# Filling a Greasy Groove Edged with Charge: A Nanobody Against an SprT-like Domain Protein

The target is the SprT-like domain-containing protein from Kosmotoga, and the sequence shown may be one domain of it. The binder is a nanobody, which reaches its target mainly through three loops, CDR1 to CDR3. The site poses a mixed chemical problem: aromatic and aliphatic side chains form a greasy surface, but acidic and basic residues surround it. A binder must bury oily side chains against the first without stranding charges or polar groups among the second. Nothing here was tested at the bench; structures and binding effects alike are a model's predictions.

Target sequence: MKIRVRELSLKSFGRFLDIPVILNKRLKRSLGRLVYRKRGGNFEPLRIELSPVILDNEELFNKTVLHELSHWFLMIEGKNFRHNSSDFKRLSKEFDFPVR

Starting binder sequence: EVQLVESGGGLVQPGGSLRLSCTASGMISGGRVMGWYRQAPGNQRELAATINLAVTINYADSVKGRFTISRDKNTVYLQMNSLKPEDTAVYYCHLEIFLGRGLTANYWGQGTQVTVSS

Numbering runs sequentially along each chain, not by an antibody scheme. On the target, Phe13, Phe73, Leu74, Leu91 and Phe95 supply the greasy surface, while Glu7, Lys11, Glu77, Lys79, Asp87, Arg90 and Glu94 supply charge. In the starting model, binder Leu53 and Val55 (CDR2) and Phe98 (CDR3) covered the oily patches. Binder Thr56 hydrogen-bonded to Glu77, Arg71 formed a salt bridge with Glu94, and the backbones of Gly31 and Arg101 bonded to Lys11 and Glu7. This was the first baseline; each candidate was compared with the best design so far.

## 1. Ser29→Ala

Bottom line on Ser29→Ala: poorer predicted binding. Ser29, in CDR1, had made only a fleeting contact with target Lys11, and Ala29 made no steady one. Losing a small polar group near a charged lysine may have contributed, but so slight a contact explains little. The baseline stood.

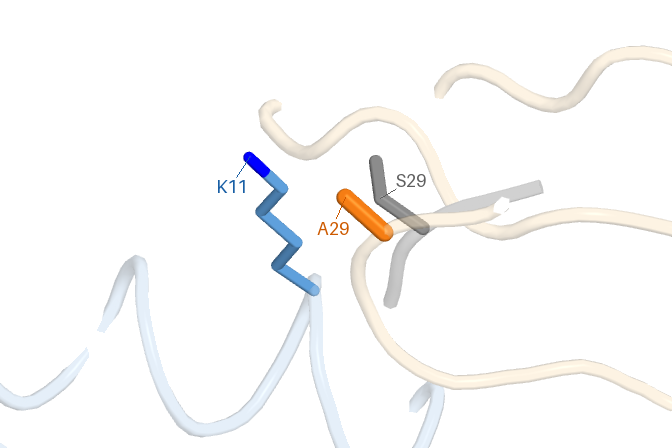
Ser29→Ala beside target Lys11, with the old side chain in gray, the new one in orange and the target in blue. The close-ups each come from a single predicted structure, whose polar contacts are dashed; the text goes by what most predictions agree on, which may be fewer bonds.

## 2. Thr56→Asn

In this binder, Thr56→Asn was predicted to reduce binding sharply. Thr56, in CDR2, had hydrogen-bonded to target Glu77. With Asn56, the model could no longer place the binder reliably. Asparagine can also hydrogen-bond, so polarity alone was evidently not enough; its bulkier, more polar side chain may have suited the spot less well. The substitution was dropped.

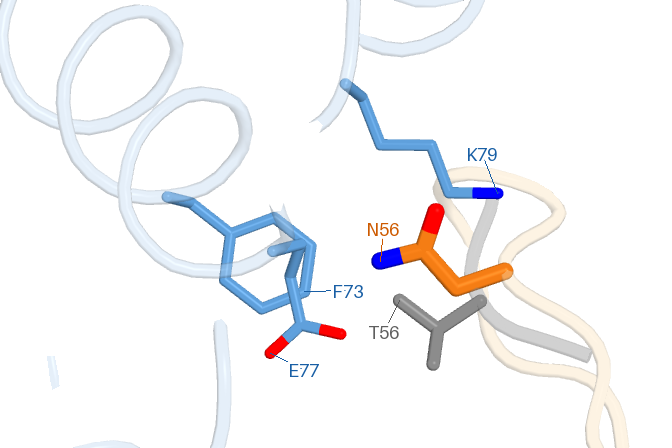
Thr56→Asn, laid onto the earlier design's pose, near target Phe73, Glu77 and Lys79.

## 3. Phe98→His

With Phe98→His in place, the binder appeared, by prediction, to fall far short of the baseline. Phe98, in CDR3, had packed against target Lys11, Phe13 and Gly14. His98 kept Lys11 and Gly14 but lost Phe13. Histidine is smaller and more polar than phenylalanine, which probably made it a poorer partner for that aromatic ring. Phe98 was retained.

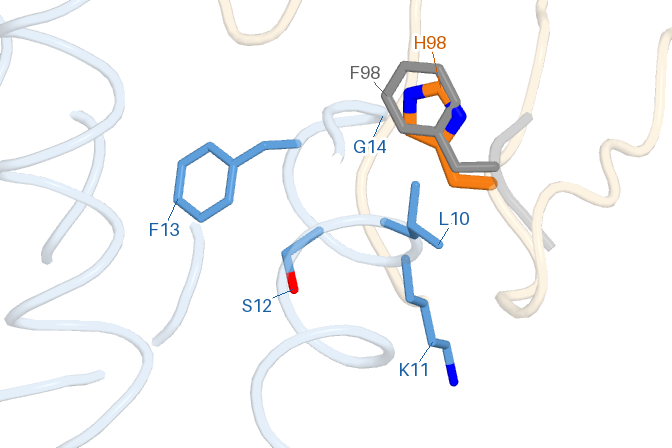
Phe98→His near target Leu10, Lys11, Ser12, Phe13 and Gly14.

## 4. Ile57→Thr

In terms of predicted binding, Ile57→Thr was an improvement over the baseline. Yet residue 57, at the end of CDR2, had no steady target contact before or after. The contacts therefore do not explain the gain; an indirect effect within the nanobody is possible but not shown. Thr57 was carried forward into the new baseline.

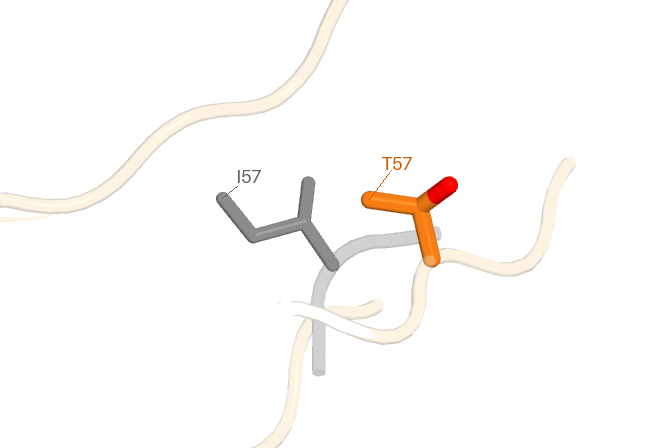
Ile57→Thr, with no target residue close enough to be drawn.

## 5. Gly30→Met, Arg32→Asp and Gly100→Gln

The way I read the prediction, Gly30→Met, Arg32→Asp and Gly100→Gln together were a heavy loss for binding. In CDR1, Arg32 had formed a salt bridge with target Glu94, and Gly30 had lightly touched Lys11, Glu94 and Phe95. Gly100, in CDR3, had brushed Glu7 and Lys11. No dependable binding arrangement survived. Asp32 would place negative charge near an acidic residue, a plausible contributor, but the three effects cannot be separated. The baseline was unchanged.

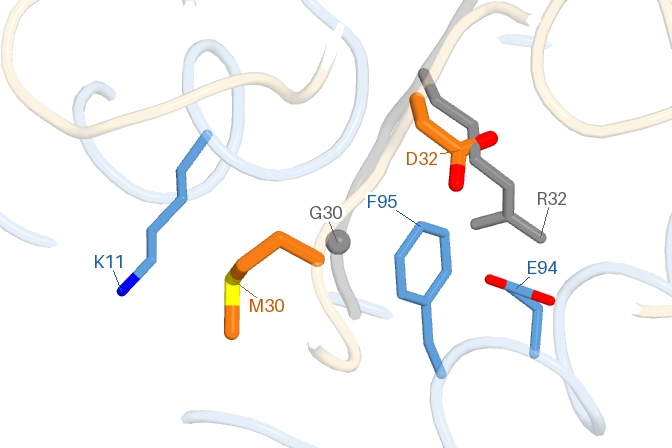
Gly30→Met and Arg32→Asp near target Lys11, Glu94 and Phe95.

## 6. Asn52→Ser, Leu53→Ser and Gly100→Arg

Our model estimated that Asn52→Ser, Leu53→Ser and Gly100→Arg together greatly diminished binding. In the baseline, Asn52 hydrogen-bonded to target Glu77, while Leu53 packed on Leu91 and Phe95 and its backbone bonded to Arg90. Gly100 lay lightly against Glu7 and Lys11. The variant's placement was too uncertain to interpret. Serine at 53 would offer little greasy surface, one possible reason among three. None of these substitutions was kept.

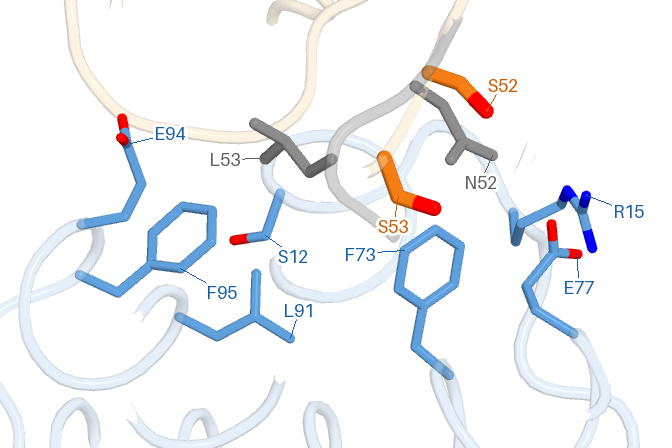
Asn52→Ser and Leu53→Ser, laid onto the earlier design's pose, near target residues including Phe73, Glu77, Leu91 and Phe95.

## 7. Gly31→Arg, Arg32→Pro and Thr56→Leu

Bottom line on Gly31→Arg, Arg32→Pro and Thr56→Leu: much poorer predicted binding. Gly31 had paired backbone to backbone with target Lys11, Arg32 had bridged to Glu94, and Thr56 had both packed on and hydrogen-bonded to Glu77. None of these contacts could be assigned with confidence afterward. Proline cannot replace arginine's positive charge, but the combination hides how much that mattered. The baseline remained.

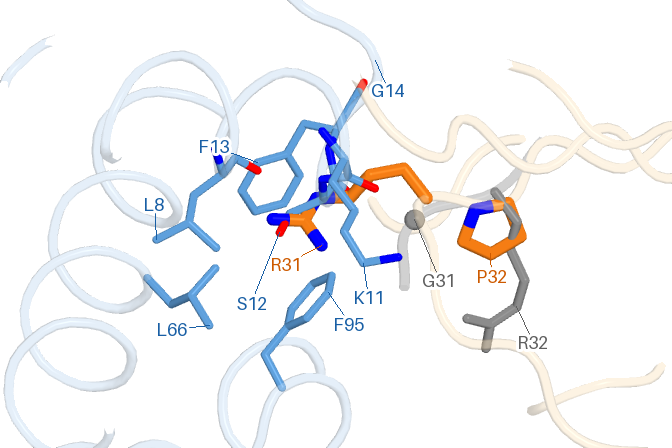
Gly31→Arg and Arg32→Pro, laid onto the earlier design's pose, near target residues including Lys11, Phe13 and Phe95.

## 8. Thr57→Ile, Thr104→Ser and Ala105→Glu

In this binder, Thr57→Ile, Thr104→Ser and Ala105→Glu were together predicted to reduce binding severely. The first reversed the change adopted earlier; the others sat in CDR3. None of the three positions steadily touched the target before or after. Elsewhere, Leu53 gained packing on target Phe13 and Glu94, and Val55 on Lys79, but Asn52 lost its hydrogen bond to Glu77, Leu53 its backbone bond to Arg90, and Ala54 its packing on Phe73. Those losses may matter, though the cause remains unclear. Thr57 stayed.

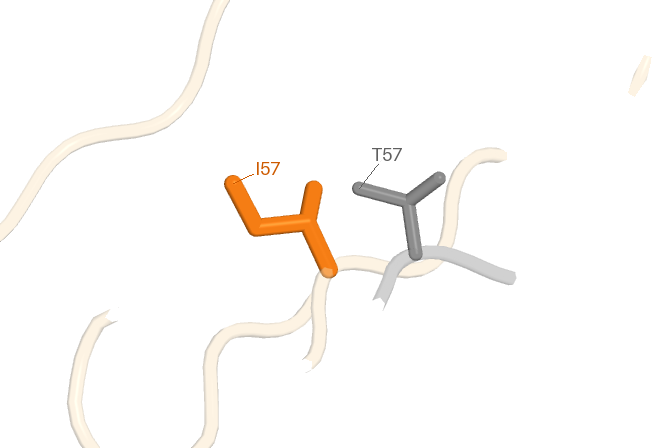
Thr57→Ile, with no target residue close enough to be drawn.

## 9. Val55→Ile

With Val55→Ile in place, the binder was predicted to roughly match the baseline. Residue 55, in CDR2, kept its backbone hydrogen bond to target Lys79, and the larger Ile55 also packed on Arg90. The added contact evidently brought no clear predicted benefit in this setting. Val55 remained in the baseline.

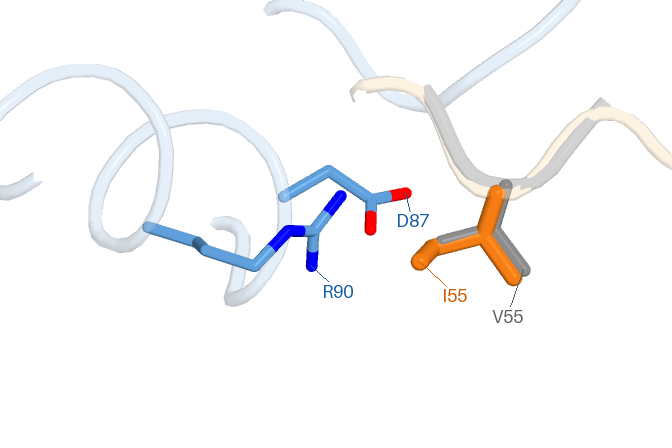
Val55→Ile near target Asp87 and Arg90.

## 10. Thr56→Ile

In terms of predicted binding, Thr56→Ile was a long step backward from the baseline. Thr56 had hydrogen-bonded to and packed on target Glu77; with Ile56, the modelled interface became unreliable. Isoleucine's side chain cannot hydrogen-bond, so the loss of that option beside an acidic residue is a reasonable suspect. Thr56 was kept.

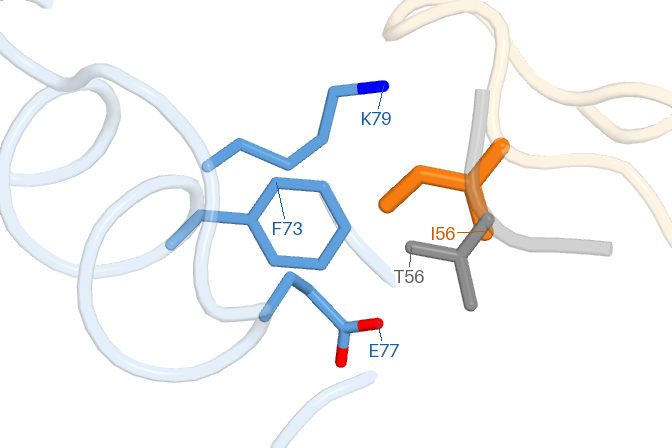
Thr56→Ile near target Phe73, Glu77 and Lys79.

## 11. Val33→Glu, Asn52→Phe and Arg101→Glu

The way I read the prediction, Val33→Glu, Asn52→Phe and Arg101→Glu together were a severe loss for binding. Val33, in CDR1, had no steady target contact. Asn52 had hydrogen-bonded to target Glu77, and the backbone of Arg101, in CDR3, to Glu7. The model did not settle on a trustworthy interface. Putting a glutamate near acidic Glu7 may have hurt, but the trial cannot isolate it. The baseline did not change.

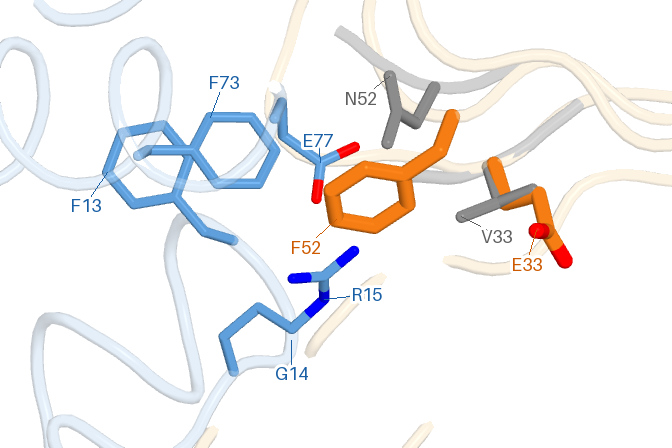
Val33→Glu and Asn52→Phe, laid onto the earlier design's pose, near target Phe13, Gly14, Arg15, Phe73 and Glu77.

## 12. Val33→Ile, Asn52→Leu and Val55→Ile

Our model estimated that Val33→Ile, Asn52→Leu and Val55→Ile together improved binding. Asn52 gave up its hydrogen bond to target Glu77, and Leu52 packed on Phe73 instead. Ile55 packed on Phe73, Leu74, Lys79, Asp87 and Leu91, replacing Val55's backbone bond to Lys79. Leu53 gained Phe13, Phe73 and Glu94 but lost its backbone bond to Arg90; Ala54 lost packing on Phe73 and Glu77. Residue 33 still made no steady contact. More greasy surface against the target's oily residues probably helped, though credit belongs to the set. All three entered the new baseline.

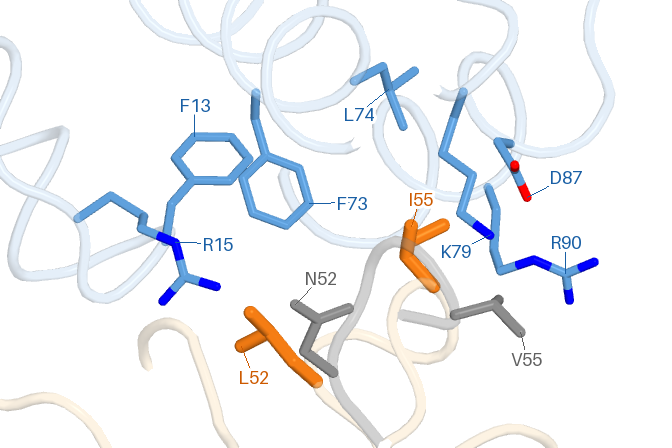
Asn52→Leu and Val55→Ile near target residues including Phe13, Phe73, Leu74, Lys79 and Arg90.

## 13. Leu53→Arg

Bottom line on Leu53→Arg: far poorer predicted binding. Leu53 had packed on target Phe13, Phe73, Leu91, Glu94 and Phe95. Arg53 formed a salt bridge with Glu94 but packed only on Phe95. One new charge pair apparently did not repay the loss of so much greasy contact. Leu53 was retained.

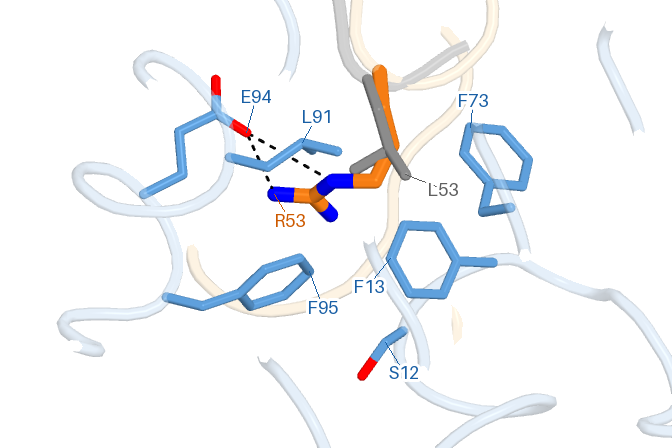
Leu53→Arg near target Ser12, Phe13, Phe73, Leu91, Glu94 and Phe95.

## 14. Phe98→Met

In this binder, Phe98→Met was predicted to reduce binding. Met98 still packed on target Lys11, Phe13 and Gly14, as Phe98 had. Elsewhere, Ile55 lost Leu91, and Arg101 lost its backbone hydrogen bond to Glu7. Methionine is oily but not aromatic, which may make it a weaker partner for Phe13. The baseline kept Phe98.

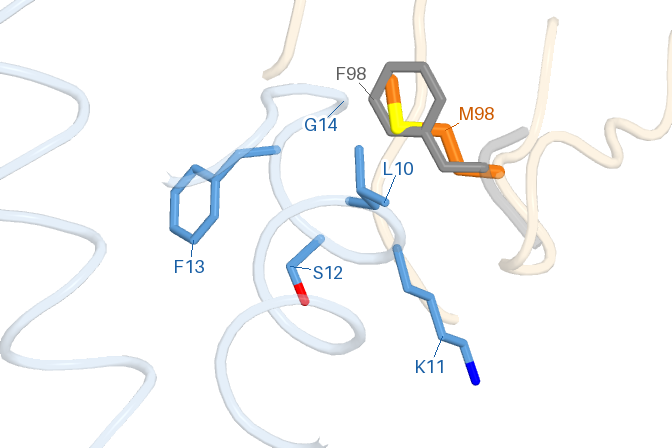
Phe98→Met near target Leu10, Lys11, Ser12, Phe13 and Gly14.

## 15. Gly31→Ala, Ile55→Leu and Arg101→Lys

With Gly31→Ala, Ile55→Leu and Arg101→Lys in place, the binder appeared, by prediction, to underperform the baseline badly. Gly31 and Arg101 had supplied backbone hydrogen bonds to target Lys11 and Glu7, while Ile55 had packed broadly across Phe73, Leu74, Lys79, Asp87 and Leu91. The model lost its grip on all three positions. These were chemically mild swaps, and the group alone cannot show which one mattered. All were set aside.

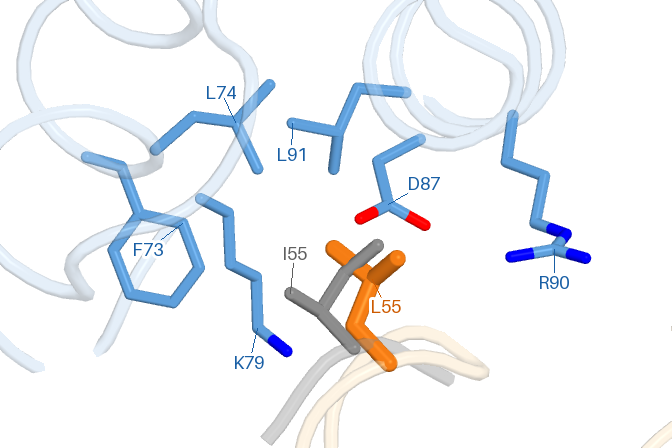
Ile55→Leu near target Phe73, Leu74, Lys79, Asp87, Arg90 and Leu91.

## 16. Ile55→Leu

In terms of predicted binding, Ile55→Leu was a major step backward from the baseline. This single substitution was enough to leave Ile55's former contacts without a confident replacement. Leucine has the same size and oiliness as isoleucine but branches differently, so side-chain shape probably matters here. Ile55 stayed.

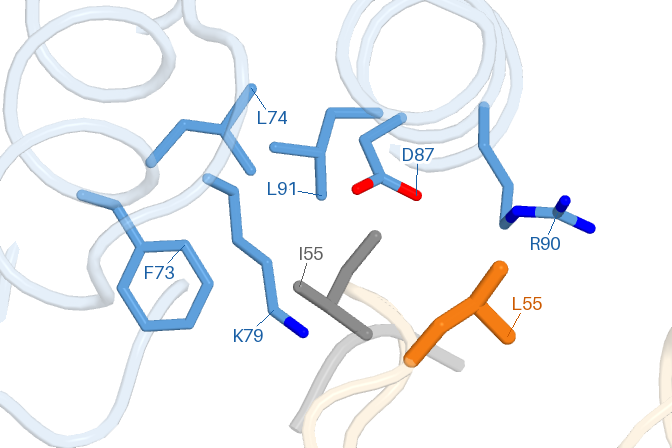
Ile55→Leu, laid onto the earlier design's pose, near target Phe73, Leu74, Lys79, Asp87, Arg90 and Leu91.

## 17. Thr56→Ile

The way I read the prediction, Thr56→Ile was now a gain for binding. The baseline this time carried Ile33, Leu52 and Ile55. Thr56 gave up its hydrogen bond to target Glu77, while Ile56 packed on Phe73, Glu77 and Lys79; neighboring Ile55 lost Phe73. Oily packing may have outweighed the lost bond in this greasier setting, though which earlier change made the difference is unknown. Ile56 was carried forward.

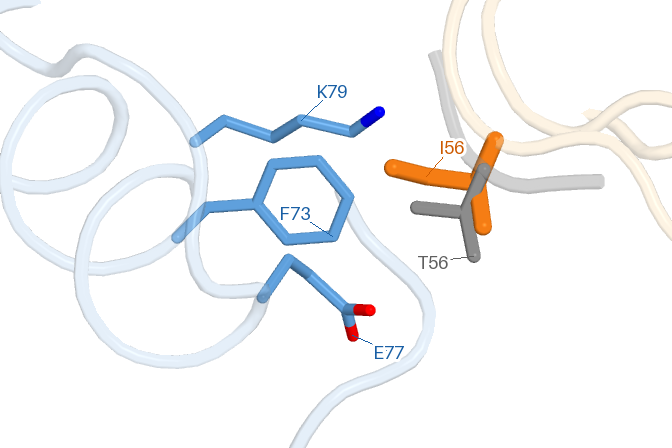
Thr56→Ile near target Phe73, Glu77 and Lys79.

## The final design

The last baseline was the best design overall, predicted to bind far better than the starting one. It carried Val33→Ile, Asn52→Leu, Val55→Ile, Thr56→Ile and Ile57→Thr.

Final binder sequence: EVQLVESGGGLVQPGGSLRLSCTASGMISGGRIMGWYRQAPGNQRELAATILLAIITNYADSVKGRFTISRDKNTVYLQMNSLKPEDTAVYYCHLEIFLGRGLTANYWGQGTQVTVSS

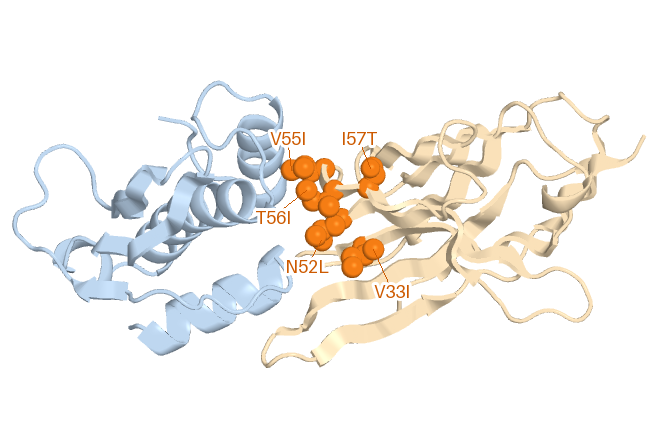
The whole final complex, with the target in pale blue, the binder in pale orange and the changed side chains as orange spheres.

## What this target wants from a binder

The predictions favor a continuous greasy CDR2. Position 53 wants leucine against Phe13, Phe73, Leu91 and Phe95; arginine failed there despite its salt bridge. Position 55 favors isoleucine in the final setting, not leucine, although valine and isoleucine were about equal earlier. Leu52 adds packing on Phe73, but its support comes only from a group. Position 56 depends on context: isoleucine failed beside Asn52 and Val55, then helped after the neighborhood changed.

Position 98 wants phenylalanine near Phe13; methionine was worse and histidine much worse. At the edges, Arg32 and Arg71 pair with Glu94, while the backbones of Gly31 and Arg101 bond to Lys11 and Glu7. These are sensible features to preserve, but changes at 31, 32 and 101 were tried only in groups, and Arg71 was never varied. Keep Ser29, and prefer threonine to isoleucine at 57, though the contacts do not explain why.

Above all, avoid trading broad oily contact for a single charge pair, and retest a failed substitution once its neighbors have changed.